# Fitting a minibinder to an SCP2 sterol-binding domain protein

The target, an SCP2 sterol-binding domain-containing protein: MADSGTGGIGGASGAEGIAGLDFASVTPEEFAKIVKGLSGKEITEIAQDGELRARILAEVFARMERQFKPDVAGSLKALIRWKITGVEEVVYETEIAEGTCTVREGRSDAEPRVTLIMSDAEFLKLVSGNASPVTMFMMRKVKIAGDVALASGLTRYFDIPKA

The starting 90-residue minibinder: SSEDLDEKLKELFYMLKEILEEIDSAKSAYEKIKLLLKLIKKLKKMKKNTKNEEFKEELKENIKYAKEMKKKYKKEYKKEWKDIIKIIKQ

Predicted structure:
């Protein structure tokens, strides 16, 4: 029942694959392959189903929290604001401090160290390893406000493959 | 090493930020194309000088896109810009 909103052409494999995905158990390489196999049309169809979009974003951000690498982050202290611009803007914040990473939906009153602005498609590509922050910036697919140095190496703090 | 890659990506990012800002503020097609040729030359030099295969692939993608941007600016302008294009192709 949770998967009802994905009805694209041939969508049984692409869009339904991600809609039914166990985000907690899928390997980084498997996630990268699934996202790489999604067409822009399939991602657009997913994003138009507001309940499905919200669930996938929540699951992907929860996955980011689980994939965090405390040893790589060391003493990093950063509040990262994500603005995902799809059908409507969805805001998430990632707070890294003291070797922990907490992700939450919504905009806090705190001033973020960096704000990243991108579409649903670009977000999925970034967090799955199918695009790098630097190349996305070059291609104008992400807007970055604040600490660009943090943004340039952001994915190294998470278990994300270089696909 | 992954540390080496991270440092190189950071360097690339700062260079891209600087040149892209110059391109955005440039007032003429000639200046934008000139800046893109400068960017492509820098990216190719970085690609030649690195042994890191991931960084080489990153640079290949950036070079490809810089060439697409240059082509876009050429397309947006009229035929009389042929002399500018000729100079820039050096």
């Amino acid at each position: 029942m949770a998967d009802s909103g994905t009805g694209g052409i041939g969508g049984a494999s692409g869009a339904e694959g991600i809609a039914g995905l166990d985000f907690a158990s899928v390997t980084p390489e498997e996630f990268a392959k699934i996202v790489k196999g999604l067409s822009g049309k399939e991602i657009t169809e997913i994003a138009q189903d507001g309940e499905l979009r919200a669930r996938i974003l929540a699951e992907v951000f929860a996955r980011m929290e689980r994939q965090f690498k405390p040893d790589v982050a060391g003493s990093l202290k950063a509040l990262i604001r994500w603005k995902i611009t799809g059908v409507e803007e969805v805001v998430y914040e990632t707070e890294i401090a003291e070797g922990t990473c907490t992700v939450r939906e919504g905009r806090s009153d705190a001033e973020p160290r960096v704000t990243l602005i991108m579409s649903d498609a670009e977000f999925l590509k970034l967090v799955s390893g199918n695009a790098s922050p630097v190349t996305m910036f070059m291609m104008r697919k992400v807007k970055i406000a604040g600490d660009v140095a943090l943004a340039s190496g952001l994915t190294r703090y998470f278990d994300i493959p270089k696909a | 090493s992954s540390e080496d890659l991270d440092e190189k990506l950071k360097e690339l990012f700062y260079m891209l930020k600087e040149i892209l800002e110059e391109i955005d503020s440039a007032k003429s097609a000639y200046e934008k194309i000139k800046l893109l040729l400068k960017l492509i030359k820098k990216l190719k030099k970085m690609k030649k000088n690195t042994k890191n295969e991931e960084f080489k692939e990153e640079l290949k993608e950036n070079i490809k896109y810089a060439k697409e941007m240059k082509k876009k600016y050429k397309k947006e302008y009229k035929k009389e810009w042929k002399d500018i294009i000729k100079i820039i192709k050096q």

The site centred on a hydrophobic patch of the target formed by Val134, Phe137, Met138, Ile144 and Val148, bordered by polar Ser132, Thr135 and Ser152 and basic Arg140, Arg156 and Lys162. The binder laid helix 1 across the patch, with helix 3 alongside and helix 2 just reaching Met138. Residues numbered above 90 all belong to the target.

Every structure and every effect on binding here was computed, not measured. Each design was made from the current lead, initially the starting sequence, and compared with it.

## From Arg156 to Met138

The first design was D6L/K10A. Asp6 had formed a salt bridge with Arg156, while Lys10 only grazed Ala149 and Ser152. Modelled with the target, the variant was seemingly a stronger binder, and it became the current lead. Leu6 lay against Gly153 and Arg156, Ala10 met Ala149 and made a backbone hydrogen bond to Ser152, and binder Glu54 picked up a salt bridge to Arg156. Nonpolar side chains probably suited this stretch of small target residues, though neither swap was tested alone.

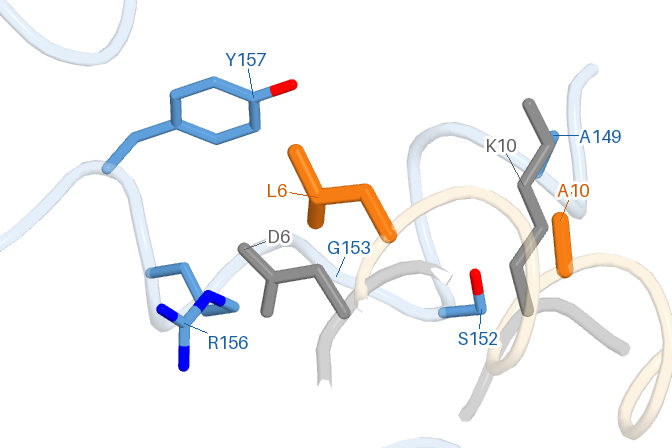
D6L/K10A beside Ala149, Ser152, Gly153 and Arg156, with old side chains gray, new ones orange and target residues blue. Each close-up shows one of several predicted models, with close polar atoms joined by dashes; the discussion ignores those that don't recur across predictions.

L16M replaced a leucine resting on Phe137 and Met138. With it in place, the binder was predicted to underperform the current lead. Met16 kept Met138 but lost Phe137, while binder Leu39 left Met138 and Glu58 lost its hydrogen bond to the Thr135 backbone. A flexible, unbranched chain may have filled this space less well.

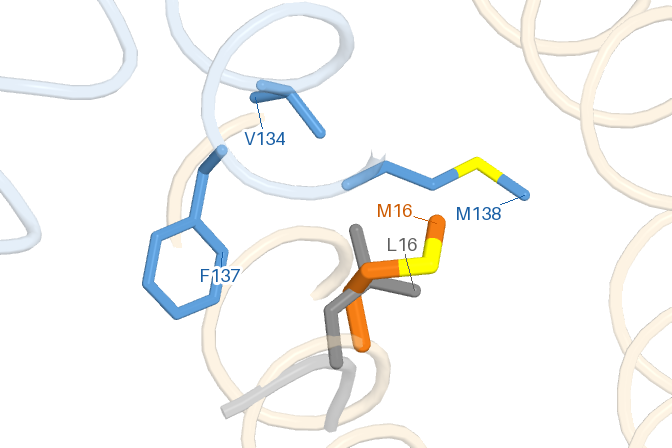
L16M near the target's Val134, Phe137 and Met138.

L16I/Y65H changed the same leucine and a helix 3 tyrosine lying against Thr135 and Met139. There was reason to expect stronger binding, and both swaps were carried forward. Ile16 held both Phe137 and Met138, and His65 added Met138 to the tyrosine's contacts, although Leu39 slipped off it. A branched residue plausibly suited position 16, but the gain could have come from either swap.

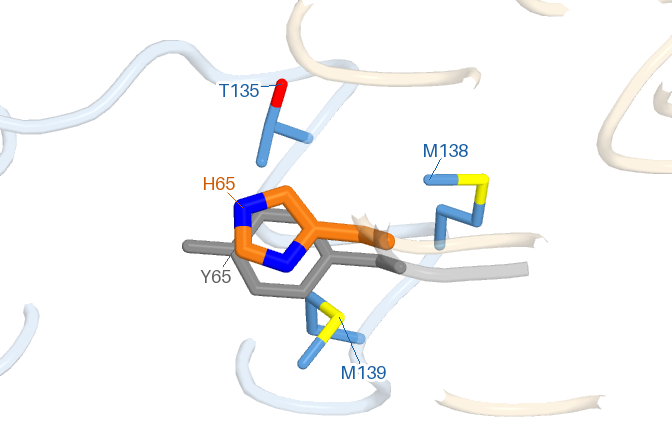
Y65H beside the target's Thr135, Met138 and Met139.

## Around the hydrophobic patch

In E61F/N62V, the outgoing Glu61 had only brushed Thr135, and Asn62 had touched Met138. Judged against the current lead, the pair brought no clear change in predicted binding and was set aside. Phe61 remained at the fringe of Thr135, Val62 kept Met138, and Glu58 lost a hydrogen bond to Thr135. The added hydrophobicity apparently found little new surface to cover.

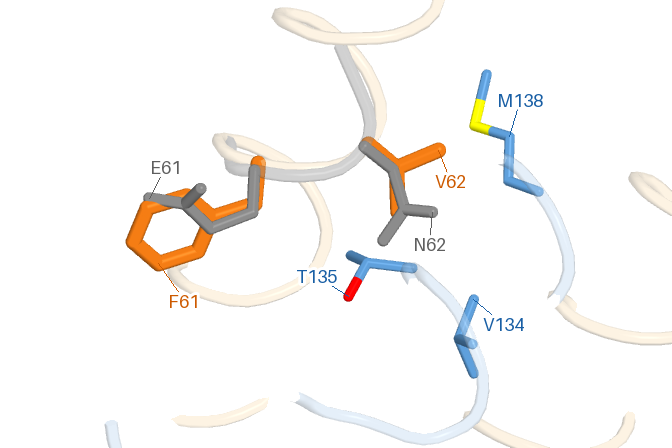
E61F/N62V near the target's Val134, Thr135 and Met138.

Y14F removed the hydroxyl from a tyrosine leaning on Val148. Computed affinity stood about level with that of the current lead, which stayed. Phe14 made the same contact, suggesting that the hydroxyl contributed little. His65 came away from Met138 at no evident cost.

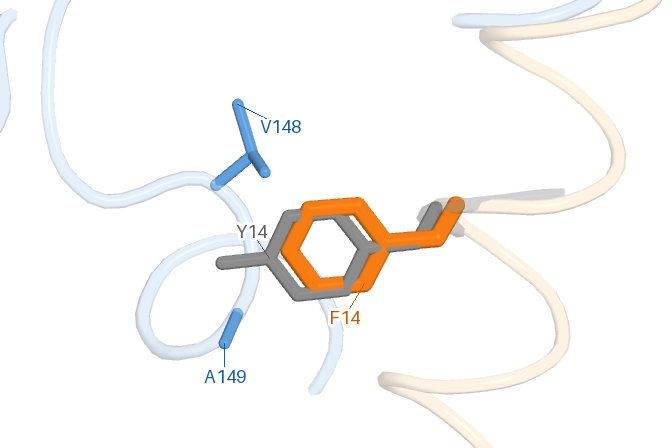
Y14F beside the target's Val148 and Ala149.

L5Q/L20M exchanged two leucines, Leu5 against Arg156 and Leu20 against Phe137, Met138 and Arg140. The modelled variant was seemingly no different as a binder and was not kept. Gln5 still met Arg156, now joined by binder Leu9, but Met20 merely skimmed Met138 and Arg140. Either the thinner contact at position 20 mattered little or the changes offset each other.

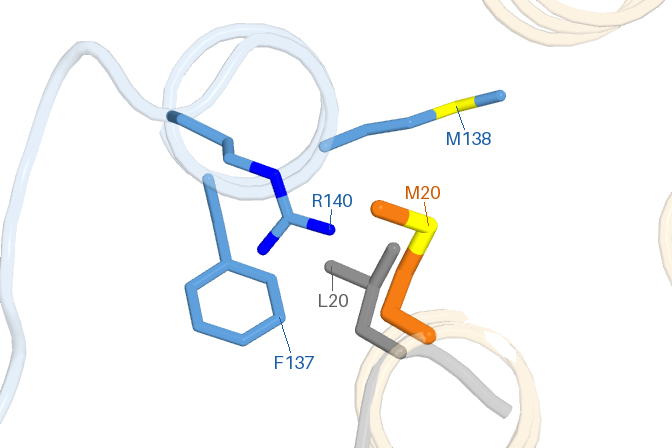
L20M near the target's Phe137, Met138 and Arg140.

## The polar rim and its neighbours

S2E altered a serine that scarcely reached the target's Val72 and Arg156. With this swap in place, the binder was predicted to outbind the current lead, and the design took over. Glu2 touched Val72 and formed a salt bridge with Arg156, while binder Met69 gained a contact with Met139. The likely explanation was that a longer, acidic side chain could reach and pair with the arginine.

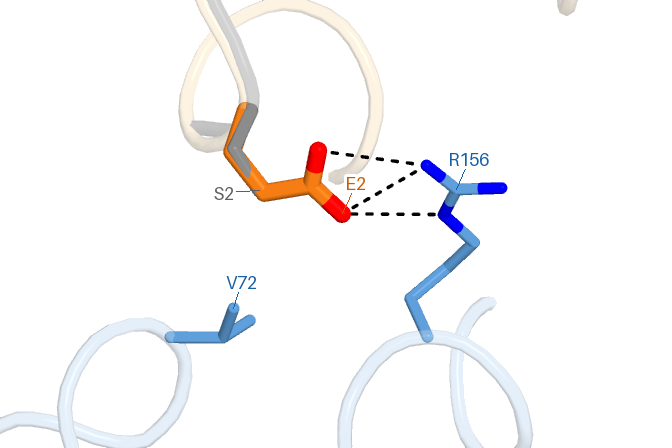
S2E beside the target's Val72 and Arg156.

E58R/N62D replaced Glu58, which hydrogen-bonded to Ser132 and Thr135, and Asn62, which sat against Met138. There was reason to expect weaker binding, so both were dropped. Arg58 lost those hydrogen bonds and brought a positive charge close to Arg156. Asp62 bonded to Thr135 but also lay against nonpolar Val134. Repulsion was a plausible cause, though a carboxylate beside the hydrophobic patch may have contributed.

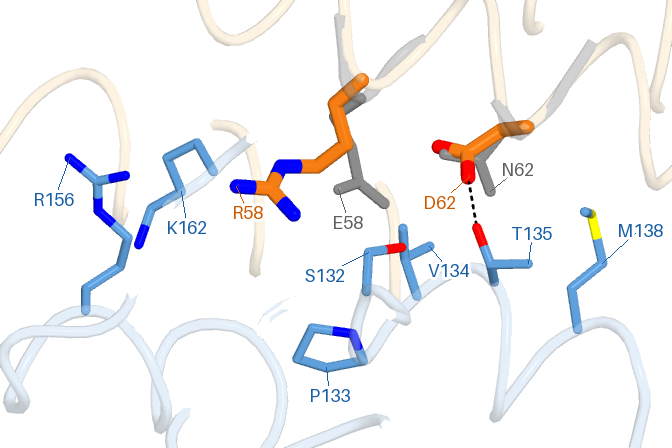
E58R/N62D among the target's Ser132, Val134, Thr135, Met138 and Arg156.

A10S/L20I changed the alanine beside Ala149 and Ser152 and the leucine spanning Phe137, Met138 and Arg140. Against the current lead, it conferred no real change in computed binding and was not adopted. Ser10 reproduced the alanine's contacts, including the backbone hydrogen bond, so either small residue seemed to fit. Ile20 gave up Arg140, and Glu58 a hydrogen bond to Thr135, without apparent penalty.

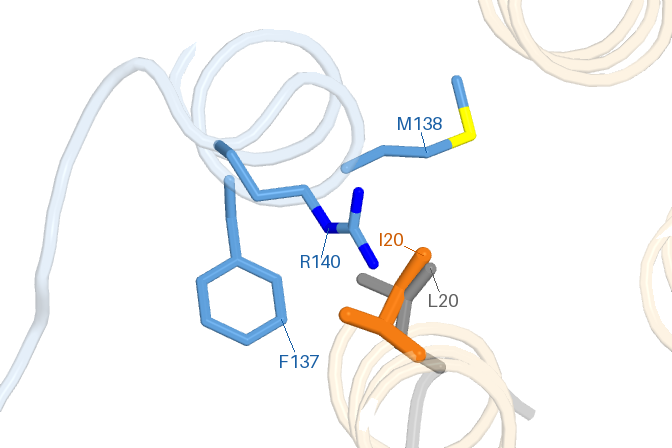
L20I near the target's Phe137, Met138 and Arg140.

L5M/F13H took in Leu5, next to Arg156, and Phe13, which nestled among Val134, Phe137, Ile144, Val148 and Ser152. Predicted affinity stayed level with the current lead's, and neither swap was kept. Met5 retained Arg156, and His13 retained all the phenylalanine's partners except Ile144. That a smaller, more polar ring would serve suggested that reaching Ile144 was dispensable.

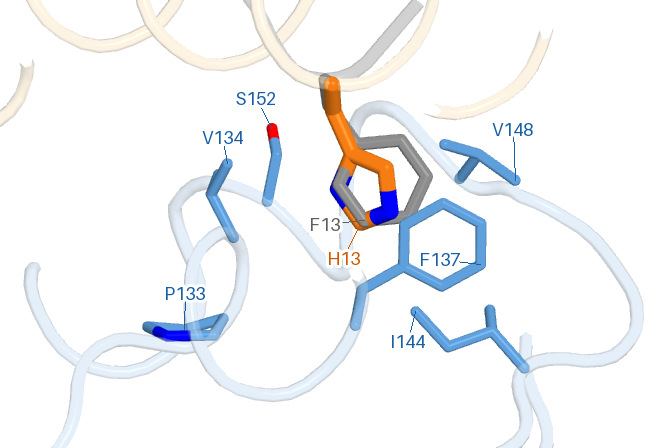
F13H among the target's Val134, Phe137, Ile144, Val148 and Ser152.

In I23M/E54N, Ile23 had been in marginal contact with Arg140, and Glu54 had made salt bridges to Arg156 and Lys162. In the model this was seemingly neither a stronger nor a weaker binder, so the current lead stood. Met23 was just as peripheral, while Asn54 traded the salt bridges for a hydrogen bond to Lys162. Those bridges may have been worth little, perhaps because Glu2 already paired with Arg156.

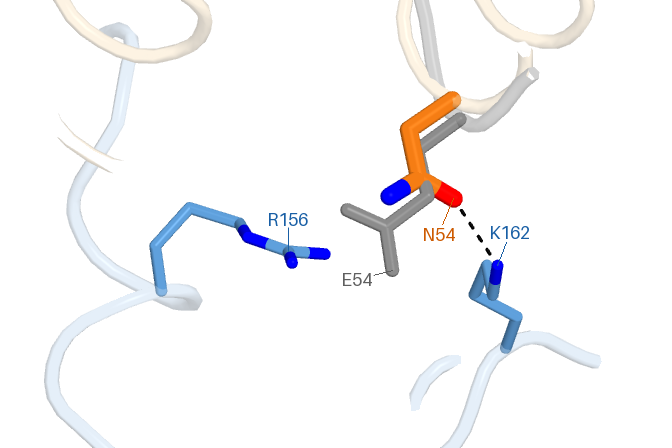
E54N beside the target's Arg156 and Lys162.

## Helix 1 and the surface around Phe137

L9Q put an amide in place of a leucine lying against Ser152. With it, the binder was predicted to fall far short of the current lead. Gln9 made only glancing contact with Val134, Ser152, Gly153 and Arg156. Across the interface, Glu58 lost its hydrogen bonds to Ser132 and Thr135, although Asn62 gained one to Thr135. The leucine probably helped seat the binder, a role that a polar group without a good partner could not fill.

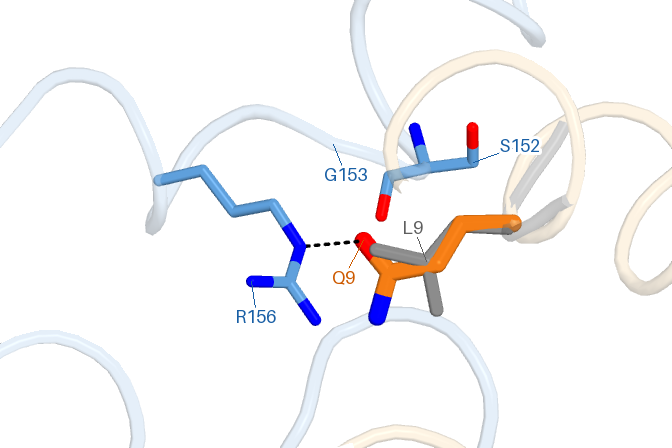
L9Q near the target's Ser152, Gly153 and Arg156.

F13W/D24S enlarged the ring among Val134, Phe137, Ile144, Val148 and Ser152 and removed the aspartate paired with Arg140. There was reason to expect much weaker binding, and the design was discarded. The binder could not be placed reliably, so there were no contacts to interpret. Tryptophan may have been too large for the pocket, but the loss of Asp24 could also have been responsible.

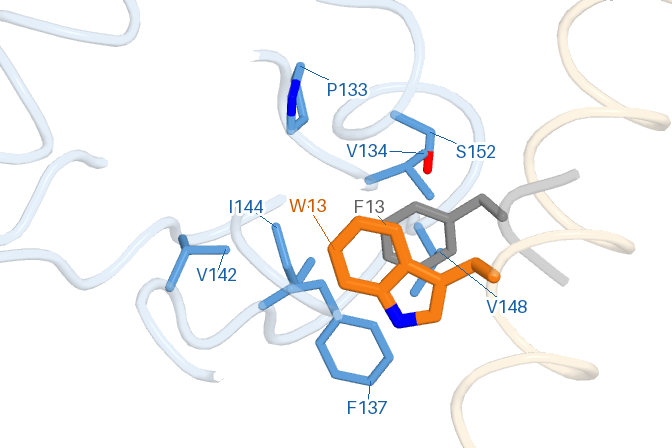
F13W with the target's Val134, Phe137, Ile144, Val148 and Ser152.

L39M/N62M changed two neighbours of Met138, Leu39 at its fringe and Asn62 against it. Judged against the current lead, predicted binding was essentially unchanged, and the pair was left behind. Met39 engaged Met138, and Met62 spanned Val134 and Met138. Elsewhere, Lys17 reached Val148, Glu58 reached Val134 and Ala66 reached Met138. The contacts did not explain why this added packing brought no gain.

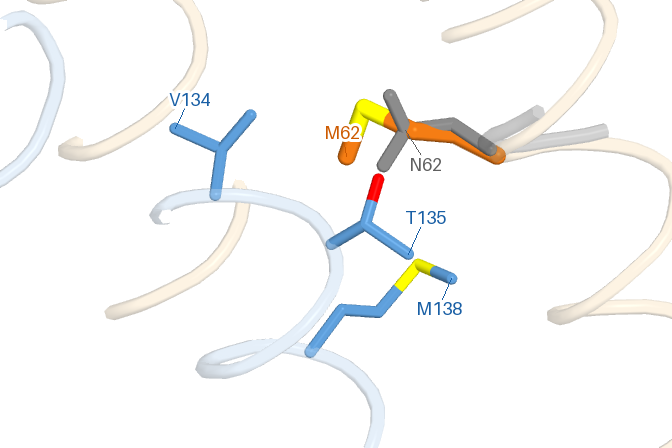
N62M beside the target's Val134, Thr135 and Met138.

F13L/L20F exchanged the residue types of pocket-filling Phe13 and of Leu20, which lay over Phe137, Met138 and Arg140. Computed affinity stood above the current lead's, and this design replaced it. Leu13 kept all the old contacts but Ile144, and Phe20 kept the leucine's partners. Lys17 gained Val148, Leu39 gained Met138, and Glu58 bonded to the Thr135 backbone. Glu2 left the target's Val72, His65 left Thr135, and binder Met69 left Met139. Less bulk in the pocket and a broader face near Arg140 may have let the helix settle better, but the two effects could not be separated.

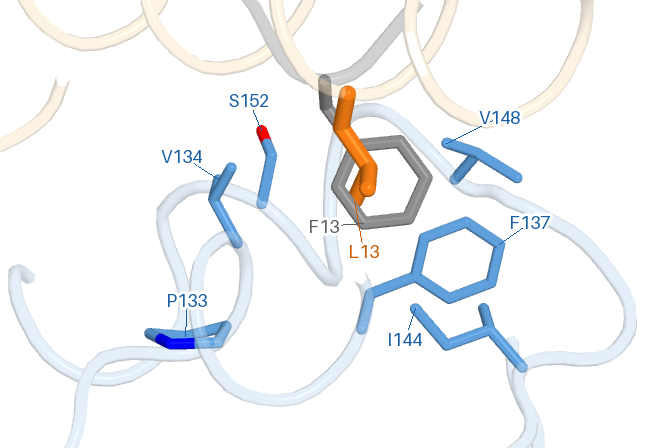
F13L among the target's Val134, Phe137, Ile144, Val148 and Ser152.

## Contacts near Gly153 and Met138

L5F/L6I replaced Leu5, by then only just reaching Arg156, and Leu6, which covered Gly153 and Arg156. The modelled variant seemed to bind about as well as the current lead and was not retained. Phe5 leaned on Arg156, Ile6 traded Gly153 for Tyr157, and Leu9 picked up Val134. This edge apparently accepted several hydrophobic shapes.

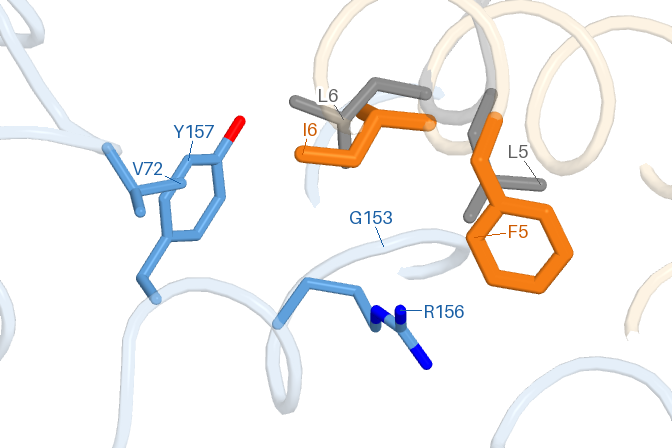
L5F/L6I near the target's Val72, Gly153, Arg156 and Tyr157.

A66L enlarged an alanine touching Met138. With it in place, the binder was expected to underperform the current lead. Leu66 still met Met138, and Glu2 regained the target's Val72, but Phe20 lost Phe137, Leu39 lost Met138 and Glu58 lost its bond to the Thr135 backbone. The extra bulk probably acted as a wedge, easing neighbouring residues off the target.

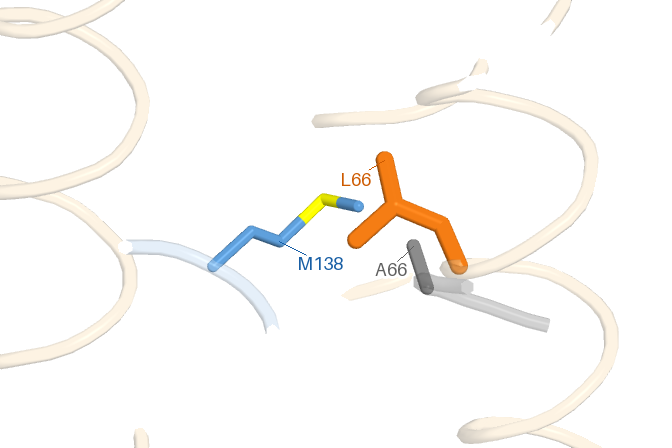
A66L beside the target's Met138.

L9N/L13F changed Leu9, against Ser152, and restored phenylalanine where Leu13 touched Val134, Phe137, Val148 and Ser152. There was reason to expect far weaker binding, and the current lead stayed. Asn9 shifted to Val134, while Phe13 reached Pro133 and Ile144 but left Val148. Ala10 lost its backbone bond to Ser152, Phe20 lost Phe137, and Ala66 lost Met138. Since earlier leads had carried Phe13 and L9Q alone had fared so poorly, the amide at position 9 was the likelier cause.

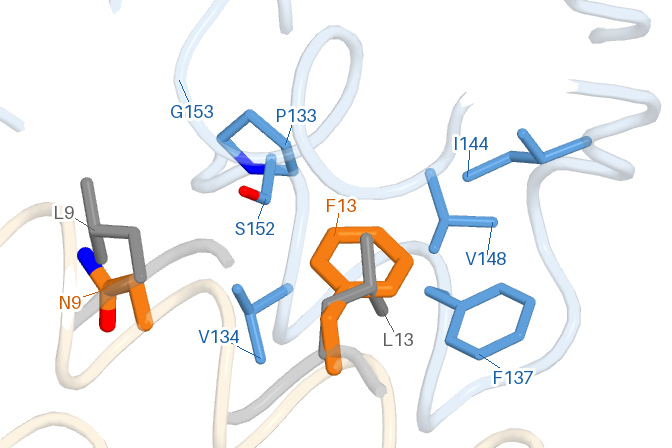
L9N/L13F among the target's Pro133, Val134, Phe137, Ile144, Val148 and Ser152.

## What this target wants from a binder

The best design overall was the one reached with F13L/L20F, carrying S2E/D6L/K10A/F13L/L16I/L20F/Y65H. Its modelled interface was confident, and its predicted binding was far stronger than that of the start.

Its sequence: SEEDLLEKLAELLYMIKEIFEEIDSAKSAYEKIKLLLKLIKKLKKMKKNTKNEEFKEELKENIKHAKEMKKKYKKEYKKEWKDIIKIIKQ

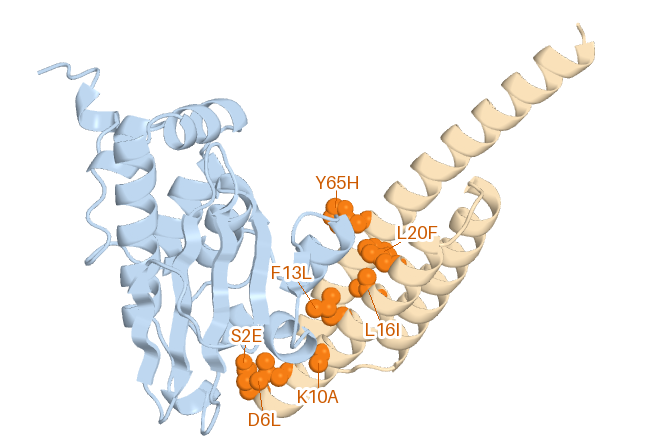
The final complex, with the target pale blue, the binder pale orange and side chains that differ from the start as orange spheres.

The predictions favored a hydrophobic stripe along binder helix 1: leucine at 6 over Gly153, leucine at 9 against Ser152, a small residue at 10, leucine at 13 in the pocket, isoleucine at 16 on Phe137 and Met138, and phenylalanine at 20 reaching Arg140. Of these, only Leu9 was supported by a single swap; the others arrived in pairs.

Around that stripe, they favored an acid at binder position 2 to pair with Arg156, and keeping Glu58 by Ser132 and Thr135, Asp24 by Arg140 and little Ala66 against Met138, although Glu58 and Asp24 were never changed alone. His65 came with a predicted gain but was never isolated. Positions 5, 14, 23, 39, 54 and 61 tolerated the swaps tried, as did 62 when it stayed uncharged.

Above all, the predictions argued against polar amides at position 9, followed by methionine at 16 and added bulk at 66. Tryptophan at 13 with loss of Asp24, and arginine at 58 with aspartate at 62, were also combinations to avoid. Throughout, a fit that preserved neighbouring contacts seemed to matter more than extra hydrophobic surface.